Editing an antibody Fv against a barstar family protein

The starting design was an antibody Fv lying across an acidic helix and the neighbouring loops of a barstar family protein from Actinomycetota, possibly one domain of it. Nothing was tested at the bench, so all structures and binding effects are a model's predictions.

Target: MSRPERVPGPLRAVLLAVGAAGCTPRVVSGPASKAEFLDAVAEAFAFPPWFGRNYDALADCLADLSWLPGGRFALVWVGWERLRAADPAAFDVLQEILAAAVTADRLAVYLVDDPPG

Starting design: VH: DVQLQESGPSLVKPSQTLSLTCSVTGDSIIFRLWSWIRKFPGNRLEYMGYVGRRGRTNYNPSLKSRISITRDTSKNQYYLDLNSVTTEDTATYYCANGGLSYWGQGTLVTVSA VL: DIVLTQSPATLSVTPGNSVSLSCRASQSISNFLHWYQQKSHESPRLLIKAASSLDSGIPSRFSGSGSGTDFTLSINSVETEDFGMYFCQQMYSLPLTFGGGTKLEIK

A model of the two together, with the target as the first chain:
């Protein structure tokens, strides 16, 4: 079972690669807090309105996805270092939740690194 | 393939606790949400609640003071406890995943004196 | 609770003909509606998720449409194995709820 993978940017190249692999990308861009991440992922995956904005609800919804079409999705996290810098404890918990959500047939997770400068 | 199997008593006396087990094969229960649903005589279906990946539960408010859903990850099983049953709790009980795409075969539980 | 009203309660059809089953929600539920089939002495079987997305392994003669409050399950050219109960179910709000069902029977 794969864990979240760090991949080089730019985002456009990642989206092309994800699409070529037959996955539907769902982008989370630059949240700087737990609350912003939860909101961004809920929007990106069209979570139902009963989504309680907390870690347990995130884990539950990512394990379900029954409201979305069949096929495989890729959560593409851009600007992940903002959250890591601002709230490292939240980042660690989110990484654990995302790692547990990765499956071979339903969900992949990519953290997009900026190109070396 | 994921398979679910309900087990437990088929007859329970009023005021007792109805206890059922769902045994899951073909997947580890830690990867999904797990639900209980019941079907009353007359074909009415009722969603009872779920237990989630981090142990969070969510129960139908109509049952909130009587229902408990728990799991044992080492046995790959999860459980329904429904307290203080009456004859109105007579139904076929189903276990299912959170998306309700995999269902057990169902077990009829009759509540009578 | 969100109430789902299914109509008709019973629908009689000759195999080969097409039918449509209605589910109406007491409030808008966007596209968070699923359809199930249940034959006698069997468990419910998921047919359609998210109003229109056919579940894996379900024959293409089944289709779903609608959003908001009005939803339709259509069966093109009904086959003998299609007879049984059909339920809609909403996933918009907790508690999750089911419709009262439509019985599809041979004419």
């Amino acid at each position: 079972m794969s864990r979240p993978e760090r991949v080089p940017g730019p985002l456009r190249a990642v989206l092309l690669a994800v699409g070529a692999a037959g996955c539907t990308p769902r982008v989370v861009s630059g949240p700087a807090s737990k609350a912003e991440f939860l909101d961004a992922v809920a929007e990106a995956f069209a979570f139902p309105p009963w989504f309680g904005r907390n870690y347990d609800a995130l884990a539950d919804c990512l394990a379900d996805l029954s409201w979305l079409p069949g096929g495989r999705f890729a959560l593409v996290w851009v600007g992940w270092e903002r959250l890591r810098a601002a709230d490292p404890a939240a980042f660690d918990v989110l990484q654990e939740i995302l790692a547990a959500a990765v499956t071979a047939d339903r969900l992949a997770v990519y953290l997009v690194d900026d190109p070396p400068g | 393939d994921v398979q679910l199997q309900e087990s437990g008593p088929s007859l329970v006396k009023p005021s007792q606790t109805l206890s059922l087990t769902c045994s899951v094969t073909g997947d580890s229960i830690i990867f999904r949400l797990w639900s209980w649903i019941r079907k009353f005589p007359g074909n009415r279906l009722e969603y009872m609640g779920y237990v989630g990946r981090r142990g969070r539960t969510n129960y139908n408010p109509s049952l909130k003071s009587r229902i408990s859903i728990t799991r044992d990850t080492s046995k790959n099983q999860y459980y329904l406890d429904l307290n203080s049953v009456t004859t109105e709790d007579t139904a076929t009980y189903y276990c299912a995943n959170g998306g309700l795409s995999y269902w057990g075969q169902g077990t009829l539980v009759t509540v009578s004196a | 609770d969100i109430v789902l009203t299914q109509s008709p309660a019973t629908l009689s059809v000759t195999p080969g003909n097409s039918v449509s089953l209605s589910c109406r929600a007491s409030q808008s539920i966007s596209n968070f509606l699923h359809w199930y089939q249940q034959k006698s002495h069997e468990s419910p079987r998921l047919l359609i998720k998210a109003a229109s997305s056919l579940d894996s392994g379900i024959p293409s003669r089944f289709s779903g449409s609608g959003s908001g409050t009005d939803f339709t399950l259509s069966i093109n050219s009904v086959e003998t194995e299609d007879f049984g109960m059909y339920f809609c179910q909403q996933m918009y709000s907790l508690p999750l709820t089911f419709g009262g069902g439509t019985k599809l029977e041979i004419k």

Numbering is sequential along each chain, and residues without a VH or VL label are the target's. VH covered the helix, with VH Leu33 against Asp60 and Ala63, VH Tyr50 hydrogen-bonded to Asp60, and VH Arg54 and VH Arg56 salt-bridged to Asp56 and Asp60 respectively. VL covered the loops, where VL Phe32, VL Met91, VL Tyr92 and VL Leu94 shared a patch formed by Pro48, Pro49, Trp50 and Trp67.

Step 1. Glutamate in place of VH Leu33 came with threonine in place of VL Ser53. Judged against the starting design, the predicted hold on the target was far looser. The leucine, in CDR-H1, had rested on Asp60 and Ala63, while the CDR-L2 serine only grazed Pro69 and Gly70. The variant could not be placed reliably, but a carboxylate beside Asp60 would be a likely source of repulsion.

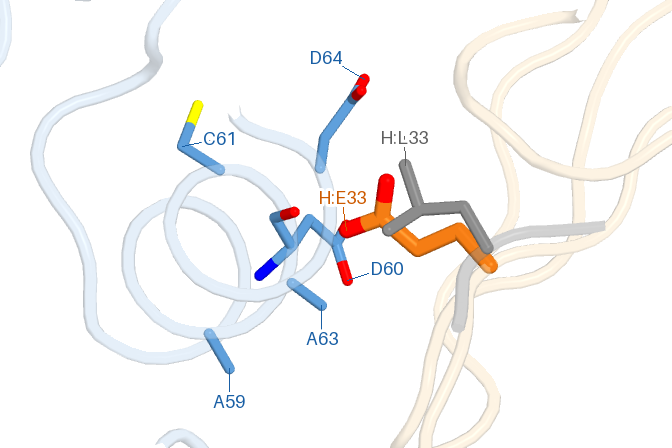
Glutamate at VH 33 near Asp60, Ala63 and Asp64, overlaid on the earlier pose, with the old side chain gray, the new one orange and target residues blue. In every panel, a dashed line is a polar contact in that particular model; the text goes by what most predictions agree on, which may be fewer bonds.

Step 2. Lysine in place of VH Leu33, with leucine in place of VH Gly99, was expected to lower affinity. No dependable binding position emerged. Lysine should suit an acidic helix, so suspicion fell on the added bulk in CDR-H3, where the glycine had just brushed Asp64 and Ser66.

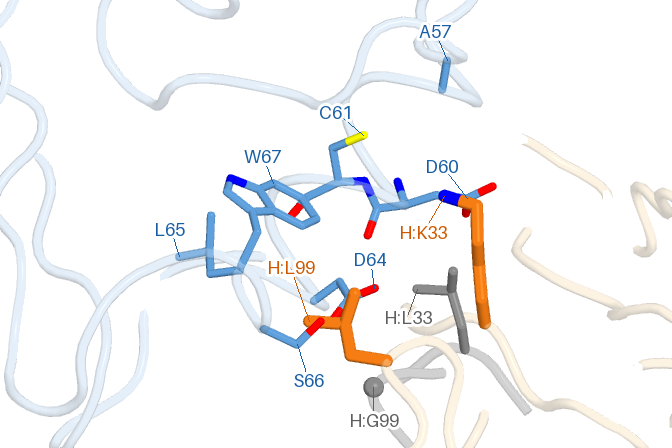
Lysine at VH 33 and leucine at VH 99, overlaid on the earlier pose near Asp60, Asp64 and Ser66.

Step 3. With methionine in place of VH Gly98 and alanine in place of VH Gly99, the modelled hold loosened. Both glycines had lain at the edge of Asp64, and the variant's placement was uncertain. This short loop may need the room or the backbone freedom that glycine gives.

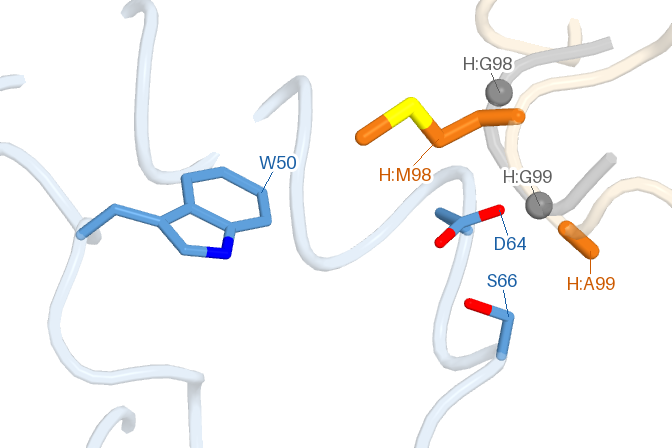
Methionine at VH 98 and alanine at VH 99, with Trp50, Asp64 and Ser66.

Step 4. Given glutamate in place of VH Ile30 and lysine in place of VH Arg53, the Fv plausibly bound worse, by prediction. The isoleucine had no steady contact, but the CDR-H2 arginine had touched Ala63 and hydrogen-bonded to Asp60 and the Ala100 backbone. Without a trustworthy pose, I could not separate losing the arginine from adding negative charge near an acidic target.

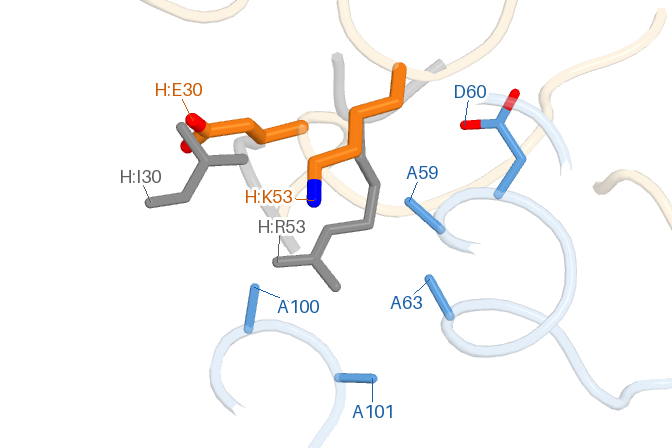
Lysine at VH 53 and glutamate at VH 30, with Asp60, Ala63 and Ala100.

Step 5. For glutamine in place of VH Arg53 and lysine in place of VH Arg56, the model estimated a boost in binding. The glutamine kept the main-chain hydrogen bond to Asp60 and settled against Ala59, while VH Phe31 picked up Ala100. The lysine lay against Asp56, giving up the arginine's salt bridge to Asp60. Smaller side chains may have let CDR-H2 seat more comfortably, and both were carried forward.

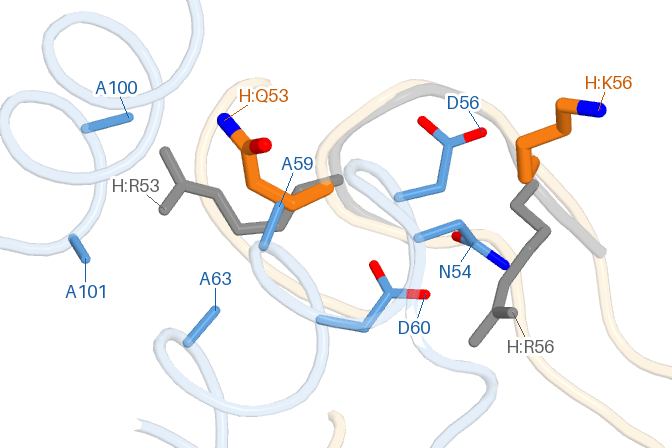
Glutamine at VH 53 and lysine at VH 56, with Asp56, Ala59, Asp60 and Ala100.

Step 6. With isoleucine in place of VH Leu33 and lysine in place of VH Gly99, the target was predicted to be engaged far worse than by the best design so far. The model found no convincing arrangement. Branching near the backbone might have spoiled the fit over Asp60 and Ala63, or the lysine might have crowded Asp64 and Ser66 despite its favorable charge.

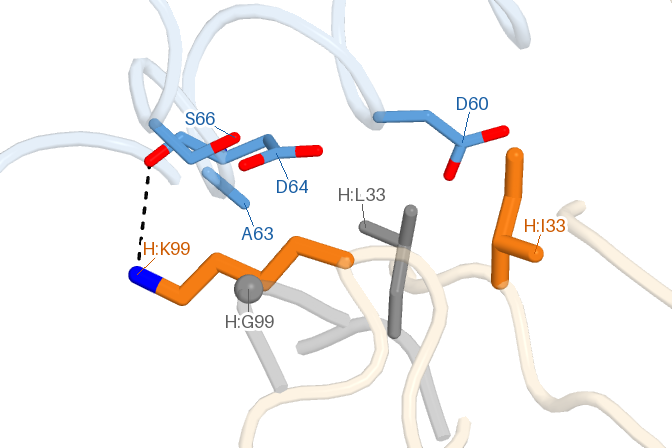
Lysine at VH 99 and isoleucine at VH 33, with Asp60, Ala63, Asp64 and Ser66.

Step 7. Aspartate in place of VL Phe32 came with leucine in place of VL Tyr92, and the computed hold was far looser. The CDR-L1 phenylalanine had covered Pro48, Pro49 and Trp67, and the CDR-L3 tyrosine had leaned on Pro49. The new pose was unreliable, but aromatic faces suit proline rings, and burying a charge among them would probably be costly.

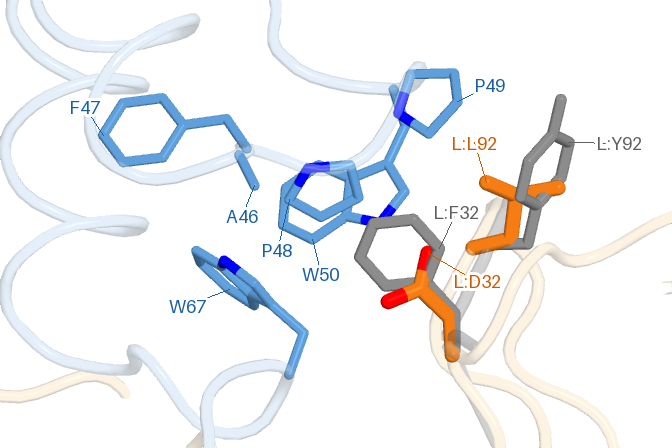
Aspartate at VL 32 and leucine at VL 92, overlaid on the earlier pose near Pro48, Pro49 and Trp67.

Step 8. Asparagine in place of VH Gln53, with isoleucine in place of VL Ser53, was expected to lower affinity sharply. The glutamine had met Ala59 and Asp60, and the serine had skimmed Pro69. Asparagine, one carbon shorter, may have fitted the helix poorly, though no firm pose was available to show it.

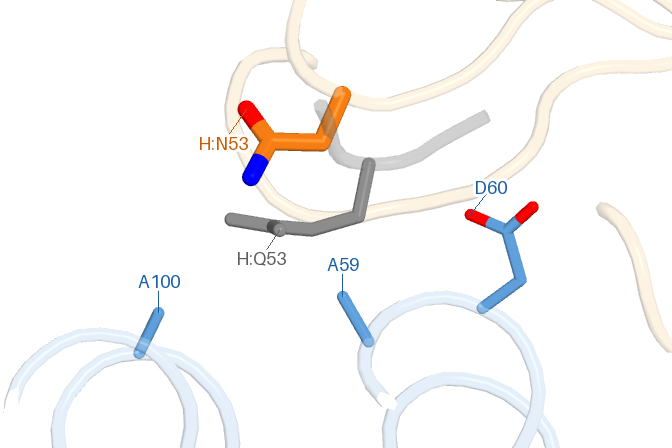
Asparagine at VH 53, overlaid on the earlier pose near Ala59, Asp60 and Ala100.

Step 9. With glycine in place of VL Ser53, the predicted hold loosened. Losing the serine's faint touch on Pro69 hardly explains that, and the variant's position was unresolved. Glycine may have made CDR-L2 too flexible.

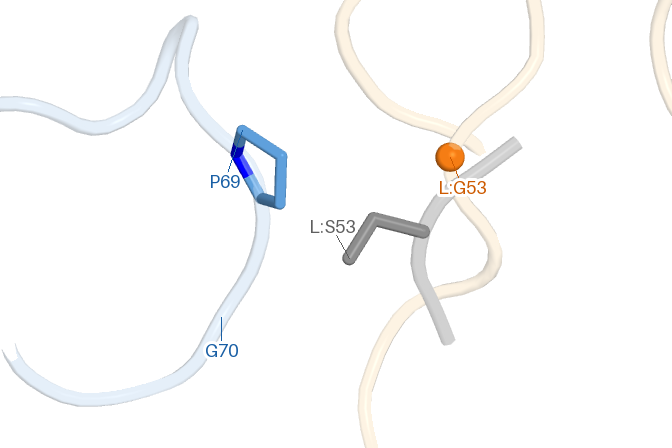
Glycine at VL 53, with Pro69 and Gly70.

Step 10. With isoleucine in place of both VL Ser53 and VL Met91, the Fv plausibly bound better in the model. VL Ile53 made a proper nonpolar contact with Pro69, and VL Ile91 kept the methionine's contact with Trp67 and its main-chain hydrogen bond to Trp50. VL Ala50 also reached Trp67, and VL Tyr92 gained a backbone-to-backbone hydrogen bond with Trp50. Both edits were kept, which made the asparagine the likelier problem in step 8.

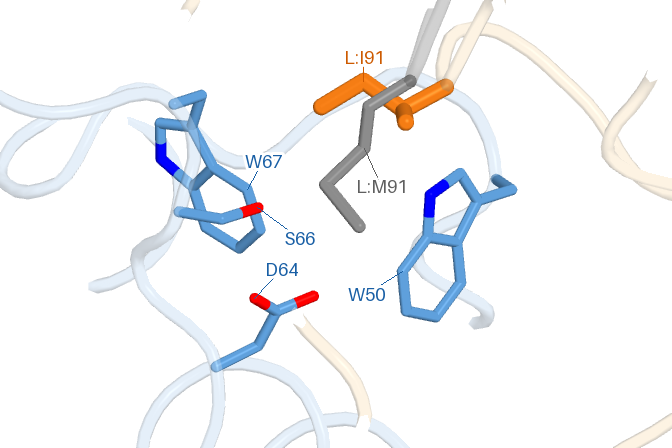
Isoleucine at VL 91, with Trp50, Ser66 and Trp67.

Step 11. For lysine in place of VH Leu33, this time alone, the model estimated essentially no change in binding. The lysine stayed against Asp60 and exchanged the Ala63 contact for a salt bridge to Asp64. That gain perhaps only offset the lost packing and the cost of desolvating a charge. The leucine stayed.

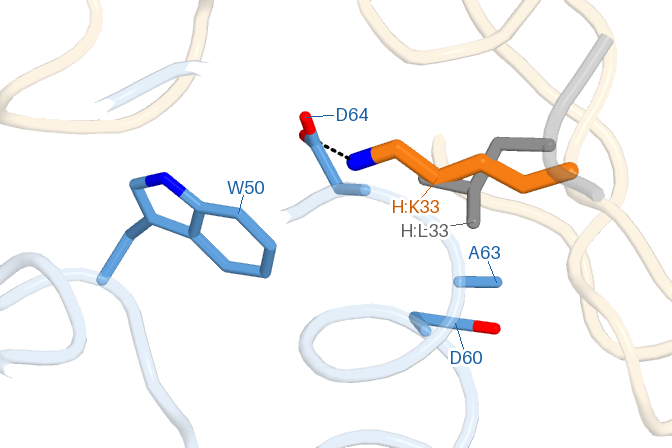
Lysine at VH 33, with Asp60, Ala63 and Asp64.

Step 12. With tyrosine in place of VL Phe32, the target was predicted to be engaged better than by the best design so far. The ring still covered Pro48, Pro49 and Trp67, and the new hydroxyl hydrogen-bonded to the Ala46 backbone. This lone edit apparently added a polar anchor without sacrificing any packing, and it was retained.

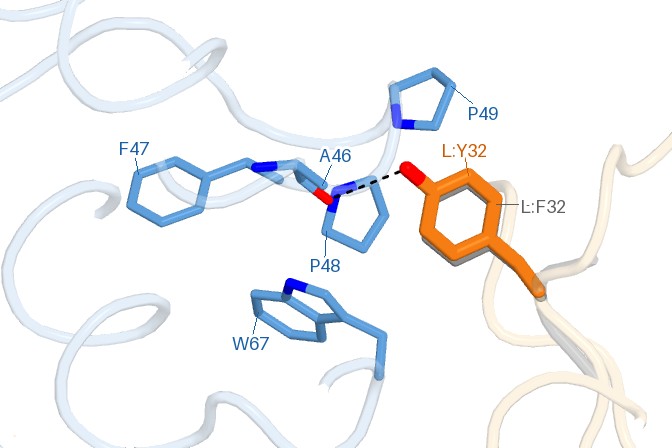
Tyrosine at VL 32, with Ala46, Pro48, Pro49 and Trp67.

Step 13. Tryptophan in place of VH Phe31 came with phenylalanine in place of VL Leu94, and the modelled hold was far looser. The tryptophan still touched Ala100, but the phenylalanine scarcely reached Trp50, where the leucine had sat well. VH Arg54 lost a contact with Ile97, and VL His34 a hydrogen bond to Ser66, suggesting that the extra bulk had shifted the interface.

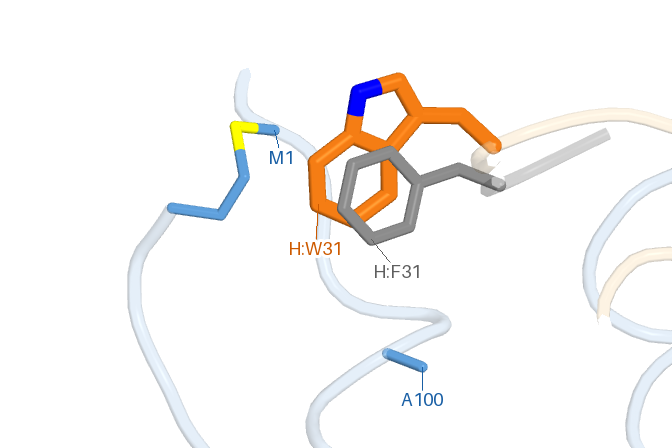
Tryptophan at VH 31, with Met1 and Ala100.

Step 14. Isoleucine in place of VL Lys49, with tryptophan in place of VL Ile91, was expected to lower affinity greatly. The framework lysine had sat near the like charge of Arg106, but it also hydrogen-bonded to the Leu68 backbone, which an isoleucine side chain cannot do. Tryptophan may also have been too large beside Trp67. The pose was too uncertain to decide.

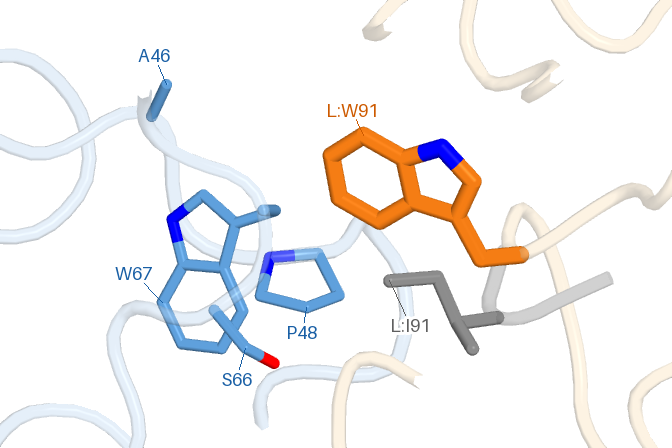
Tryptophan at VL 91, with Ala46, Pro48, Ser66 and Trp67.

Step 15. With lysine in place of VH Ile30 and leucine in place of VL Ser93, the predicted hold tightened. The serine had only grazed Trp50, whereas the leucine lay against Pro49, extending the nonpolar cover of CDR-L3. The lysine, like its predecessor, made no steady contact, though its charge might have helped at a distance. Both were carried forward.

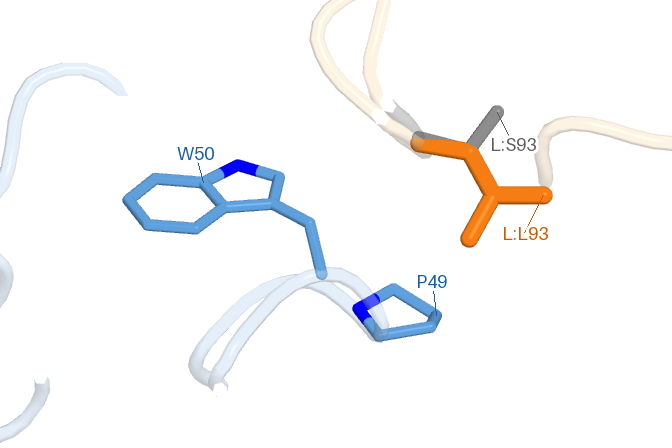
Leucine at VL 93, with Pro49 and Trp50.

Step 16. Given arginine in place of VH Gly98 and glutamate in place of VL Leu94, the Fv plausibly bound worse in the model. The arginine reached Trp50 and salt-bridged to Asp64, which the glycine had merely skirted, but VH Phe31 lost Ala100. The glutamate still touched Trp50, though a carboxylate is probably a poorer partner than leucine for that ring.

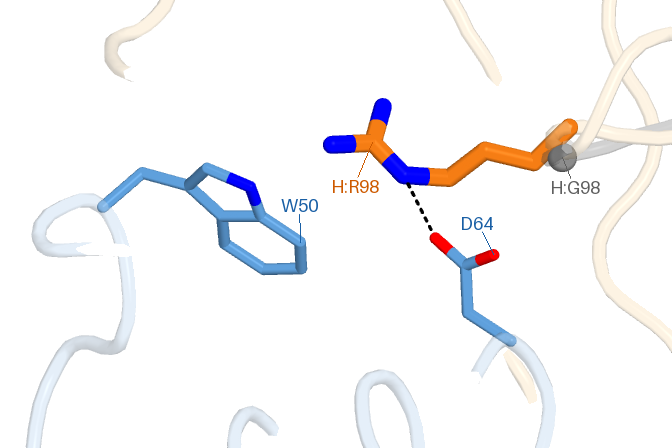
Arginine at VH 98, with Trp50 and Asp64.

Step 17. For serine in place of VH Gly99 and glutamate in place of VL Leu94, the model estimated greatly diminished binding. The serine sat closer against Ser66, and the glutamate again lay on Trp50. VH Tyr50 gained packing with Asp60, while VH Arg54 lost Tyr55. These modest shifts did not explain so large a drop.

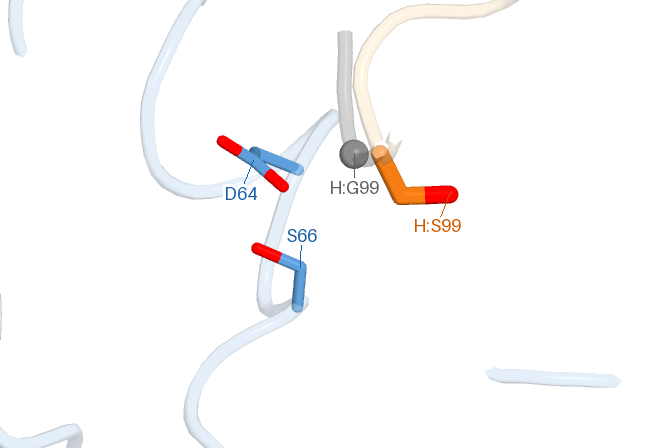
Serine at VH 99, with Asp64 and Ser66.

Step 18. With arginine in place of VH Gly98 and glutamine in place of VL Leu96, the target was predicted to be engaged worse than by the best design so far. Neither residue at VL 96 made steady contact. The arginine again met Trp50 and Asp64, VH Phe31 again lost Ala100, and VH Tyr50 lost its hydrogen bond to Asp60. The recurrence suggested that the arginine gained its salt bridge by displacing VH, although it was never tried alone.

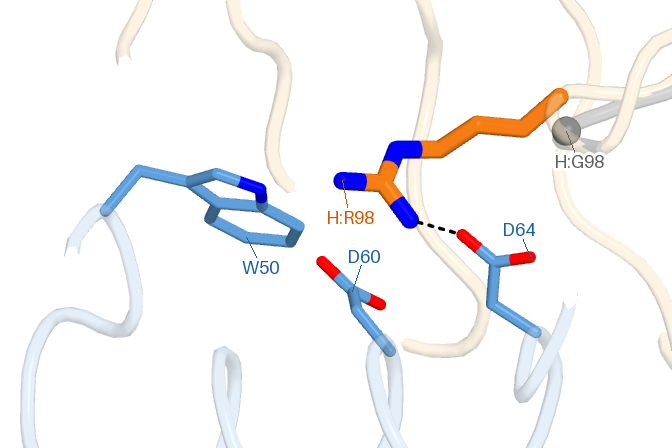
Arginine at VH 98, with Trp50, Asp60 and Asp64.

The design from step 15 was the best overall, with a confidently modelled interface and far better predicted binding than the start. It carried Lys30, Gln53 and Lys56 in VH, and Tyr32, Ile53, Ile91 and Leu93 in VL.

Final design: VH: DVQLQESGPSLVKPSQTLSLTCSVTGDSIKFRLWSWIRKFPGNRLEYMGYVGQRGKTNYNPSLKSRISITRDTSKNQYYLDLNSVTTEDTATYYCANGGLSYWGQGTLVTVSA VL: DIVLTQSPATLSVTPGNSVSLSCRASQSISNYLHWYQQKSHESPRLLIKAASILDSGIPSRFSGSGSGTDFTLSINSVETEDFGMYFCQQIYLLPLTFGGGTKLEIK

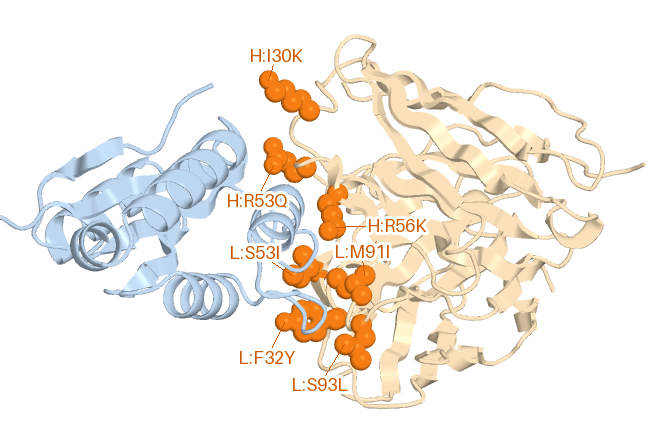
The whole final complex, with the target pale blue, the Fv pale orange and side chains that differ from the start as orange spheres.

On the target's loops, the predictions favor close nonpolar cover: tyrosine at VL 32, which also bonds to Ala46, an aromatic at VL 92, and medium aliphatic side chains at VL 53, 91, 93 and 94. On the acidic helix they favor VH Arg54 paired with Asp56, VH Tyr50 bonded to Asp60, glutamine at VH 53 together with lysine at VH 56, and leucine or lysine at VH 33. VH Phe31 beside Ala100 and VL Lys49 bonded to Leu68 complete the site.

The predictions argue against acidic residues facing either surface, larger rings at VH 31, VL 91 or VL 94, and replacing VH Gly98 or VH Gly99, although all these warnings rest on paired edits. New salt bridges to Asp64 brought no predicted gain, and the favored edits on the loops added contacts while preserving those already there.